# A nanobody against a Haloprofundus CARDB domain-containing protein

The target is a CARDB domain-containing protein from Haloprofundus, or possibly one domain of it: MGSVVLENSDSSTHELSVVVKRYGEVIHEENHVLEAGSSEQVPLREPGSYSVTVALDGETVAKRESLTRTDKCREWRLSFGVSSDGELKKSRGVACLQ

The starting binder is a nanobody (VHH) of 123 residues: QVQLVESGGGLVQAGGSLRLSCAASGRTFSRLVIGWFRQAPGKERESVAAIGLLPSTTHYADSVKGRFTISRDNSKNTVYLQMNSLKPEDTAVYYCAANRVFFLGLEEYYKYWGQGTQVTVSS

The two are predicted to dock like this:
């Protein structure tokens, strides 16, 4: 299972612009409005090479992550979250089969 | 899918004001990020101002900060650019542009463009 997780831990509403590419082809291109404390997910349904670009509130500095999703692992997450001080943070997690 | 029409351009003396309008038709306006760009003769097109889905999510070029104000009215499917304290260097063709994502200053991400409206500021 794979997903891009969008979170807002700040007290203000924020916009996260998200572009997801699979093998260089855009498969998701949306501006997500997240209220304080909310989260949303964008599924990554197929194996493949993904890149994700996220910008906060139209700011010029975007965060990027890449992920190669295979059948060997159960869970792939790319997380982009607004911290309580209004900064965009990123992380990734992979849980593989034993 | 989205058509954008600019209006409100014209000739104005330095120190004066104009209000540009960008009216959108087609897809749901409330999902669009709208930016204003301008191009003076012999110069590259530059970003002027942009507004996201939230009214508070606005950005301005340094050269226009404090003089220009961008706003949106979703009930009229229109974005406005209020231009105050105009200078001769503001003379340009002004374009509105739209997209579903907000990447400031990167015109390759704006998929829909208006035809432009001329603003001329005389000294």
């Amino acid at each position: 299972m794979g997903s891009v997780v969008l979170e807002n831990s700040d007290s203000s509403t924020h916009e996260l612009s998200v572009v997801v590419k699979r093998y260089g082809e855009v498969i998701h291109e949306e501006n997500h409005v997240l209220e304080a404390g909310s989260s949303e997910q964008v599924p990554l349904r197929e194996p493949g090479s993904y890149s994700v670009t996220v910008a906060l509130d139209g700011e010029t500095v975007a965060k990027r992550e890449s992920l190669t999703r295979t059948d060997k692992c159960r869970e792939w997450r790319l997380s982009f979250g607004v911290s309580s001080d209004g900064e965009l943070k990123k992380s990734r997690g992979v849980a593989c089969l034993q | 899918q989205v058509q954008l029409v600019e209006s409100g351009g014209g000739l104005v003396q330095a120190g004066g004001s104009l209000r540009l309008s960008c009216a959108a038709s087609g897809r749901t306006f409330s999902r669009l990020v709208i930016g204003w760009f301008r191009q003076a003769p012999g110069k590259e097109r530059e970003s002027v101002a942009a507004i996201g889905l939230l009214p508070s999510t606005t950005h301005y070029a340094d050269s226009v900060k404090g003089r220009f104000t961008i706003s949106r009215d979703n009930s009229k499917n229109t974005v406005y650019l209020q231009m105050n304290s105009l200078k001769p260097e503001d003379t340009a063709v002004y374009y509105c542009a739209a997209n579903r994502v907000f990447f400031l200053g990167l015109e390759e991400y704006y998929k829909y463009w208006g035809q432009g409206t001329q603003v001329t500021v005389s000294s």

The site spans several target strands and an adjoining loop. Small side chains, including S17, V19, T53 and A55, lie among the acidic E15, E29 and E30, while the loop contributes D57, G58, E59 and T60. The binder meets this surface with CDR2 and CDR3.

All structures and binding effects described here are computed, not measured. Residues are numbered sequentially along each chain, without an antibody numbering scheme. Each trial makes one edit to the parent, the best design so far.

## CDR3 along the target strands

The first edit is R100Y. Binder R100 forms a salt bridge with target E30 and a backbone-to-backbone hydrogen bond with N31. Taken on its own, R100Y is predicted to disfavor binding strongly. The variant cannot be placed reliably on the target, so its contacts are unknown. Losing a positive charge beside an acidic patch is a plausible cause.

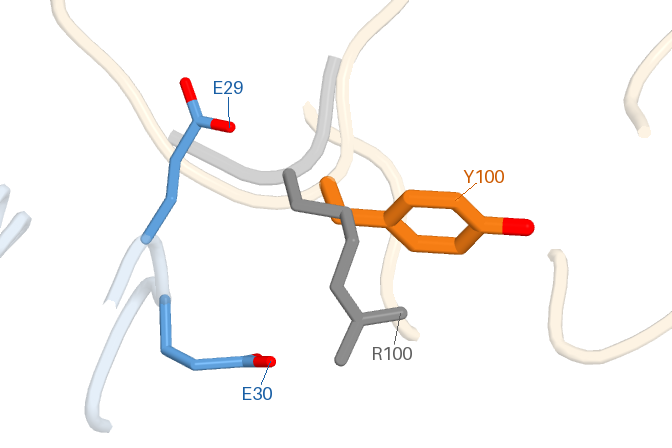
R100Y laid onto the parent's pose near target E29 and E30, with the old side chain gray, the new one orange and target residues blue. Only one of the repeated predictions is pictured each time, with dashes for its possible hydrogen bonds; only those that persist from model to model count as bonds in the text.

Binder F102 rests against target D57 and G58 and hydrogen-bonds through its backbone to S17. F102Q on the binder sends predicted binding down relative to the parent. Glutamine keeps the hydrogen bond and the G58 contact but loses D57, which suggests that the broad ring covers this loop better.

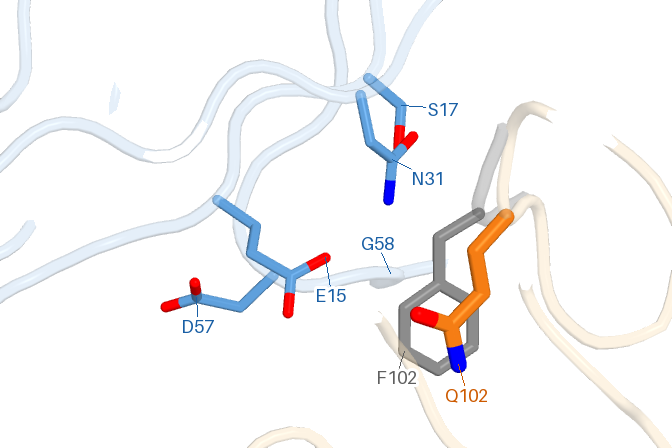
F102Q with target E15, S17, N31, D57 and G58.

N99A shortens a binder residue that only grazes target E29. Were the binder to take on N99A, the expected result would be an improvement in binding, and the edit is carried forward. Alanine makes no lasting target contact. Elsewhere, binder F102 loses its contact with target D57, and binder K111 its salt bridge to E29. The contacts do not explain the gain.

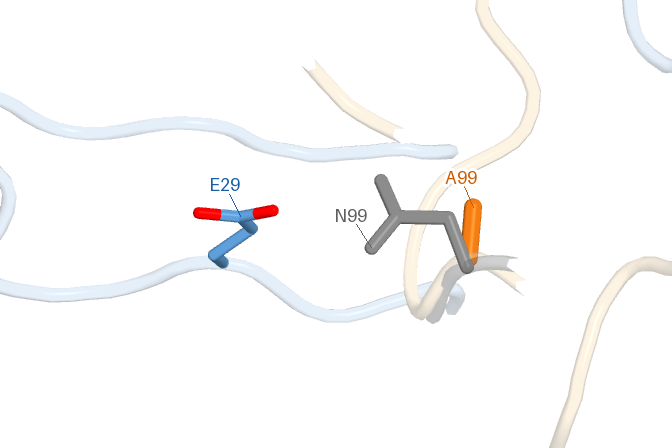
N99A beside target E29.

F103T replaces a binder ring that lies across target S17, V19, T53 and A55. With F103T in place, predicted binding falls steeply, and no dependable binding arrangement emerges. Threonine is probably too short and too polar to cover this patch of small side chains.

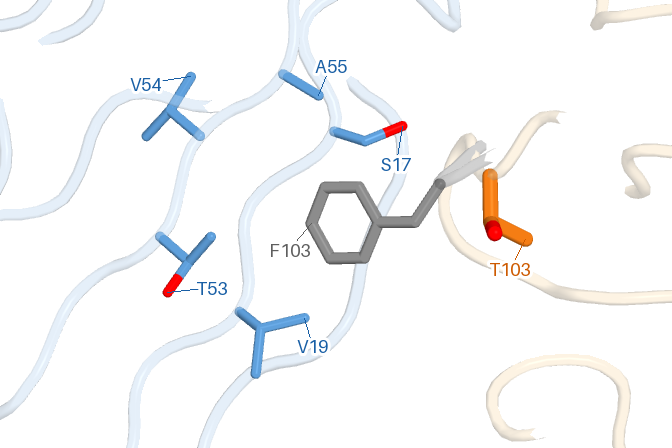
F103T laid onto the parent's pose, with target S17, V19, T53, V54 and A55.

## CDR2 around target E15

Binder L54 lies against target T13, H14 and E15, with its backbone hydrogen-bonded to E15. Taken on its own, L54Y appears to disfavor binding in the modelled complex. Tyrosine keeps all these interactions except the one with H14. Its bulky, rigid ring may fit the strand less well than an aliphatic chain.

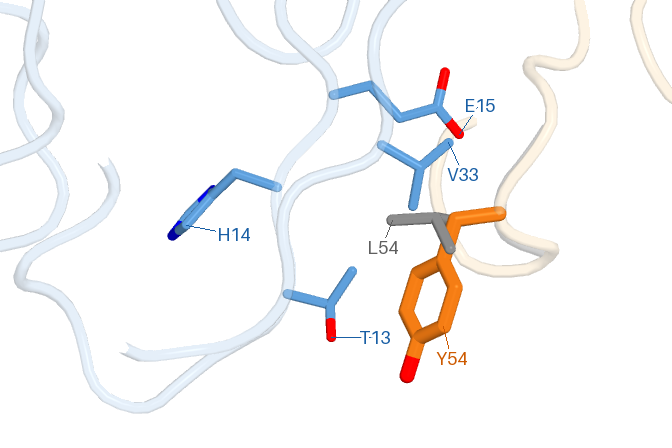
L54Y with target T13, H14, E15 and V33.

The neighboring binder residue, L53, touches target E15, N31 and V33 and also bonds to E15 through its backbone. L53Q on the binder moves predicted binding up, and this variant becomes the parent. Glutamine keeps the E15 bond and the V33 contact and adds a hydrogen bond to the backbone of N31. Binder L54 now reaches V33 too. The likely advantage is that an amide can satisfy an exposed backbone group, which leucine's side chain cannot do.

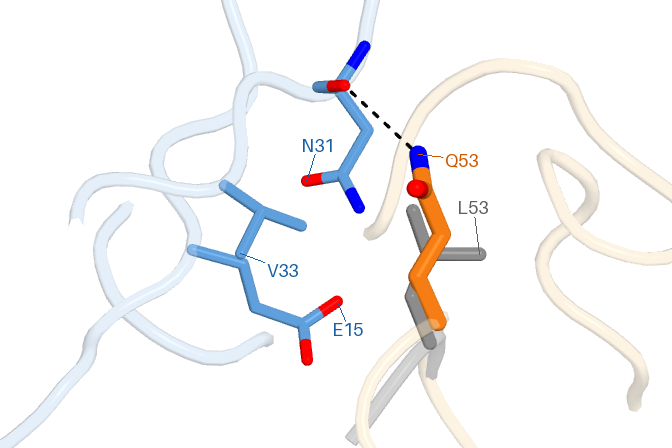
L53Q with target E15, N31 and V33.

## The target loop and its neighboring strands

L104R changes a CDR3 residue that leans on target T60. Were the binder to take on this edit, predicted binding would hardly change, so the parent stands. Arginine contacts T60 as leucine does and finds no salt bridge. This contact seems to have no particular need for leucine.

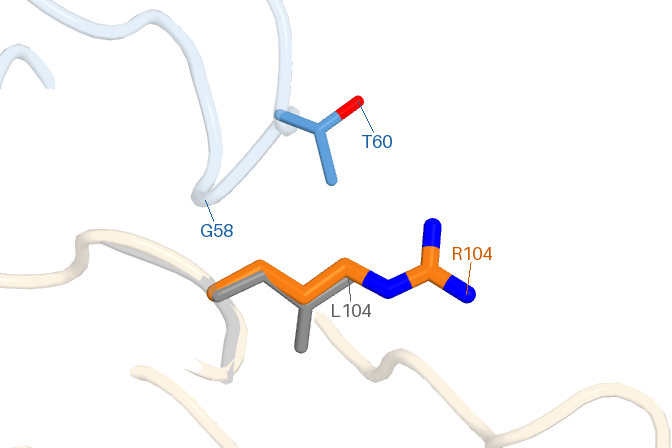
L104R beside target G58 and T60.

F103Y adds a hydroxyl to the binder ring covering target S17, V19, T53 and A55. With F103Y in place, computed binding falls sharply. Tyrosine still touches V19 and A55 and hydrogen-bonds to the backbone of T53, but no longer packs against S17 or T53. Binder F102 regains target D57, and binder L104 gains a backbone bond to G58. The hydroxyl may shift the ring out of a close fit, at a cost the new bonds do not repay.

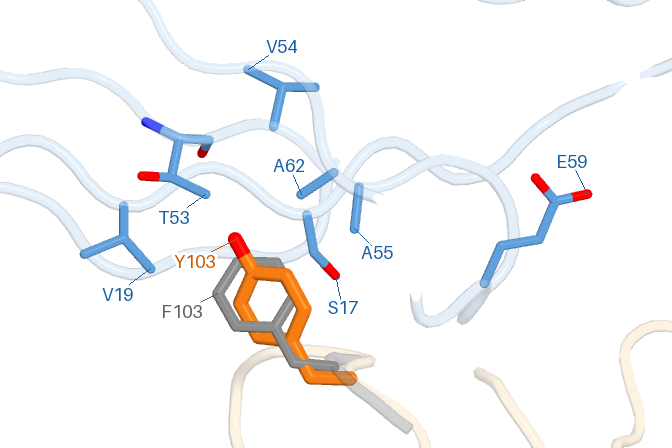
F103Y among target S17, V19, T53, A55 and A62.

Binder G52, in CDR2, makes only glancing contact with target E15. Taken on its own, G52Y is predicted to weaken binding severely. The variant has no reliable placement on the target. There may be no room for a ring here, or CDR2 may need a backbone shape that glycine allows.

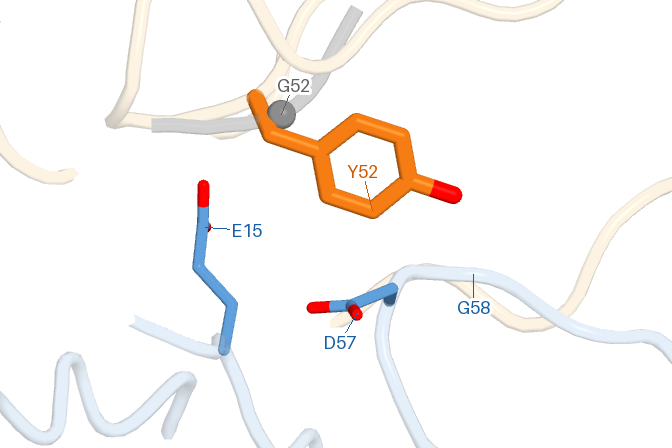
G52Y with target E15, D57 and G58.

L104G removes the binder side chain that touches target T60. This edit takes predicted binding above that of the parent and is kept. Glycine gives up T60 and forms a backbone-to-backbone hydrogen bond with target G58. Binder F103 extends its contacts to target A62, while binder H59 loses its bond to the backbone of D57. Glycine may let CDR3 settle closer than either leucine or arginine permits.

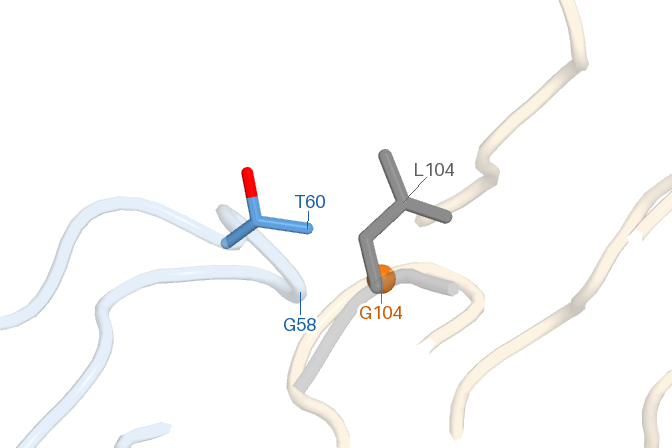
L104G beside target G58 and T60.

## Packing against the strands

L54M alters the binder leucine that now contacts target T13, H14, E15 and V33. Were the binder to take on L54M, binding would be expected to stay about the same, and leucine remains. Methionine keeps the backbone bond to E15 and every contact but H14. Since tyrosine also loses H14, its poorer result more likely reflects the ring than that missing contact.

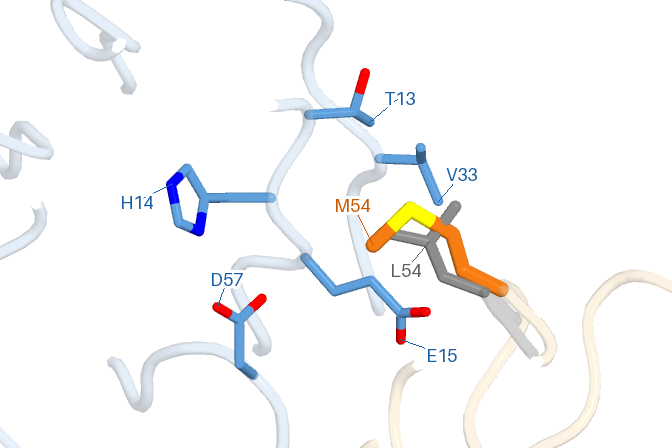
L54M with target T13, H14, E15, V33 and D57.

Binder V101, in CDR3, nestles among target S17, V19, E29 and E30. With V101R in place, predicted binding falls far below that of the parent. Arginine touches only V19 and E29 and forms no salt bridge. Binder F103 loses target V19, although F102 regains D57. The long side chain probably disrupts a snug fit, despite its complementary charge.

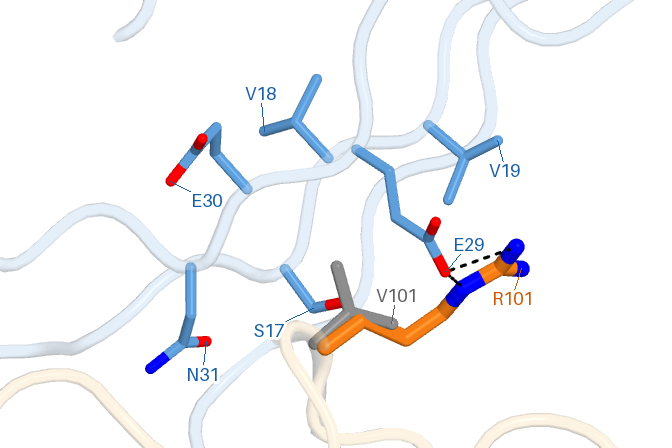
V101R among target S17, V19, E29 and E30.

V101D puts a short, acidic side chain among the same four target residues. Taken on its own, it is predicted to disfavor binding heavily, and the modelled complex is too uncertain to read contacts from. Aspartate probably sacrifices nonpolar packing while repelling E29 and E30. Together, the two edits suggest that this position needs a compact, uncharged residue.

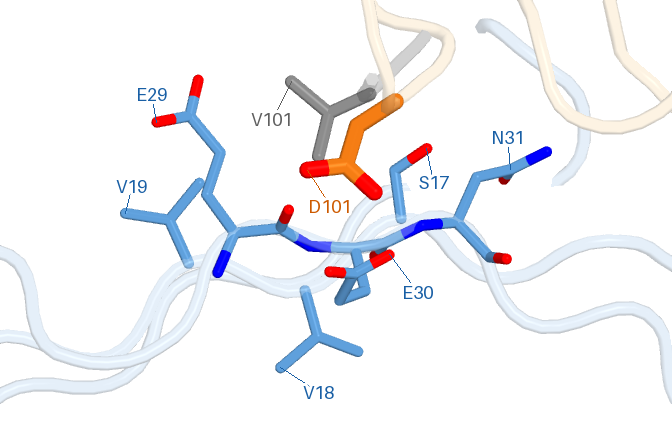
V101D laid onto the parent's pose, with target S17, V19, E29 and E30.

## Around target E29 and E15

Binder K111, in CDR3, only brushes target E29 in the parent. K111R on the binder leaves predicted binding essentially flat, so lysine stays. Arginine does form a salt bridge with E29, but the cost of shedding water and fixing a flexible side chain may cancel the benefit.

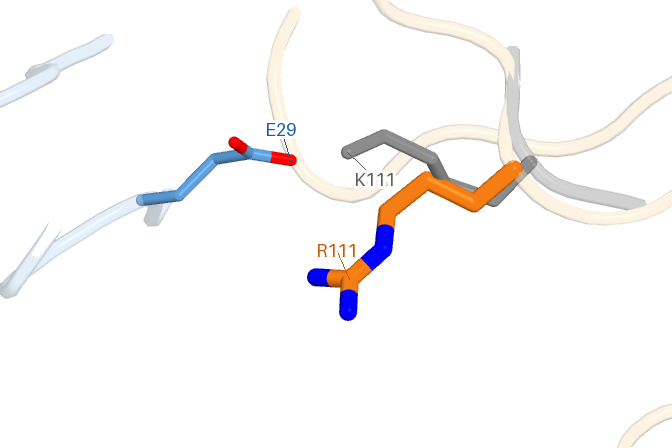
K111R beside target E29.

Binder Y109, also in CDR3, has only marginal contact with target V19 and E29. Were the binder to take on Y109D, the predicted result would be a large loss of binding. Aspartate brings a negative charge close to E29, so repulsion is a likely cause. Removing the ring may also deprive CDR3 of support.

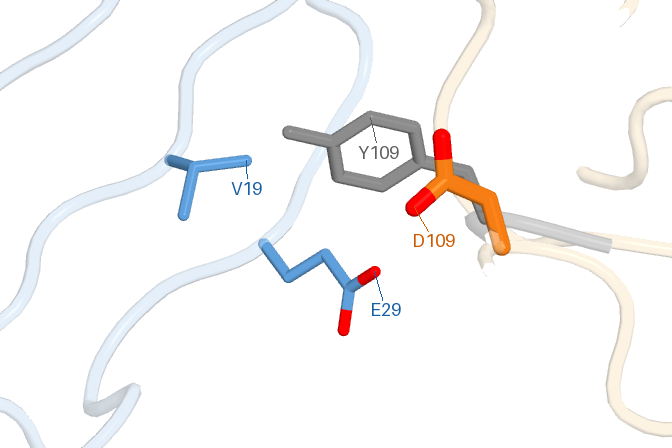
Y109D near target V19 and E29.

Binder T57, in CDR2, hydrogen-bonds to target E15 and rests against both E15 and D57. With T57S in place, computed binding stays roughly level, and the parent is retained. Serine makes the same contacts, which suggests that threonine's methyl group adds little.

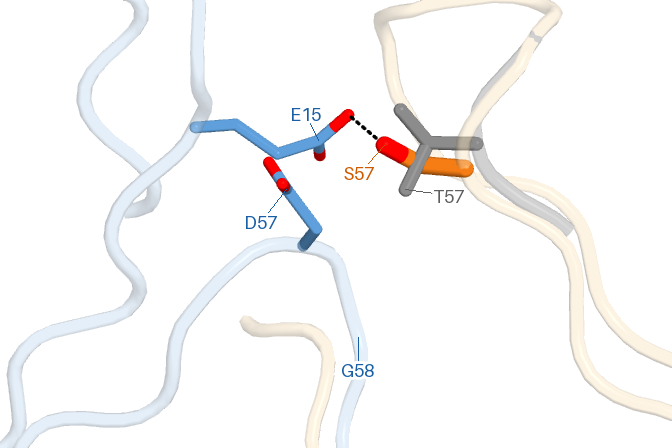
T57S with target E15, D57 and G58.

## The whole interface

The best design carries L53Q, N99A and L104G. Its interface is modelled with confidence, and it is predicted to bind far better than the starting binder.

Its sequence is: QVQLVESGGGLVQAGGSLRLSCAASGRTFSRLVIGWFRQAPGKERESVAAIGQLPSTTHYADSVKGRFTISRDNSKNTVYLQMNSLKPEDTAVYYCAAARVFFGGLEEYYKYWGQGTQVTVSS

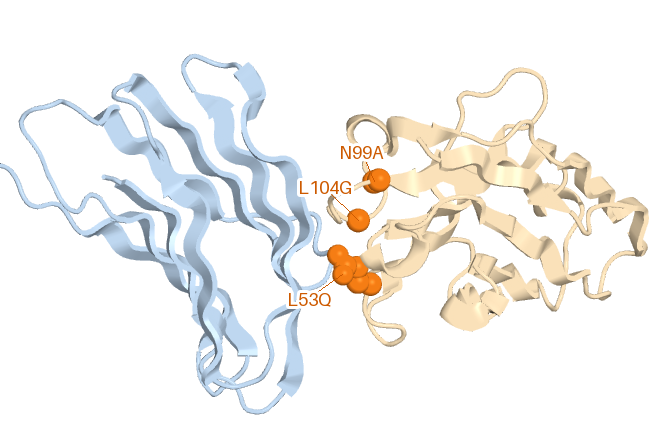
The final complex, with the target pale blue, the binder pale orange and the side chains that differ from the start as orange spheres.

The predictions favor a binder whose CDR3 fits closely onto the target strands, with compact, nonpolar V101 and unsubstituted F103 covering the region around target S17 and V19. They prefer phenylalanine to glutamine at binder position 102, alanine to asparagine at 99, and glycine at 104, where the backbone bonds to target G58. Arginine is favored over tyrosine at 100, although in the final complex it bonds to the backbones of target E29 and N31 and lacks its initial salt bridge to E30.

In CDR2, the predictions favor glycine at 52, glutamine at 53 to reach the backbone of target N31, leucine or methionine at 54, and a small hydroxyl-bearing residue at 57 to bond with target E15.

They disfavor tyrosine at binder positions 52 and 54, either charge at 101, a small polar residue or an added hydroxyl at 103, and an acid at 109, beside target E29. New hydrogen bonds and salt bridges do not guarantee better predicted binding, and the close fit of binder V101 and F103 appears to matter more.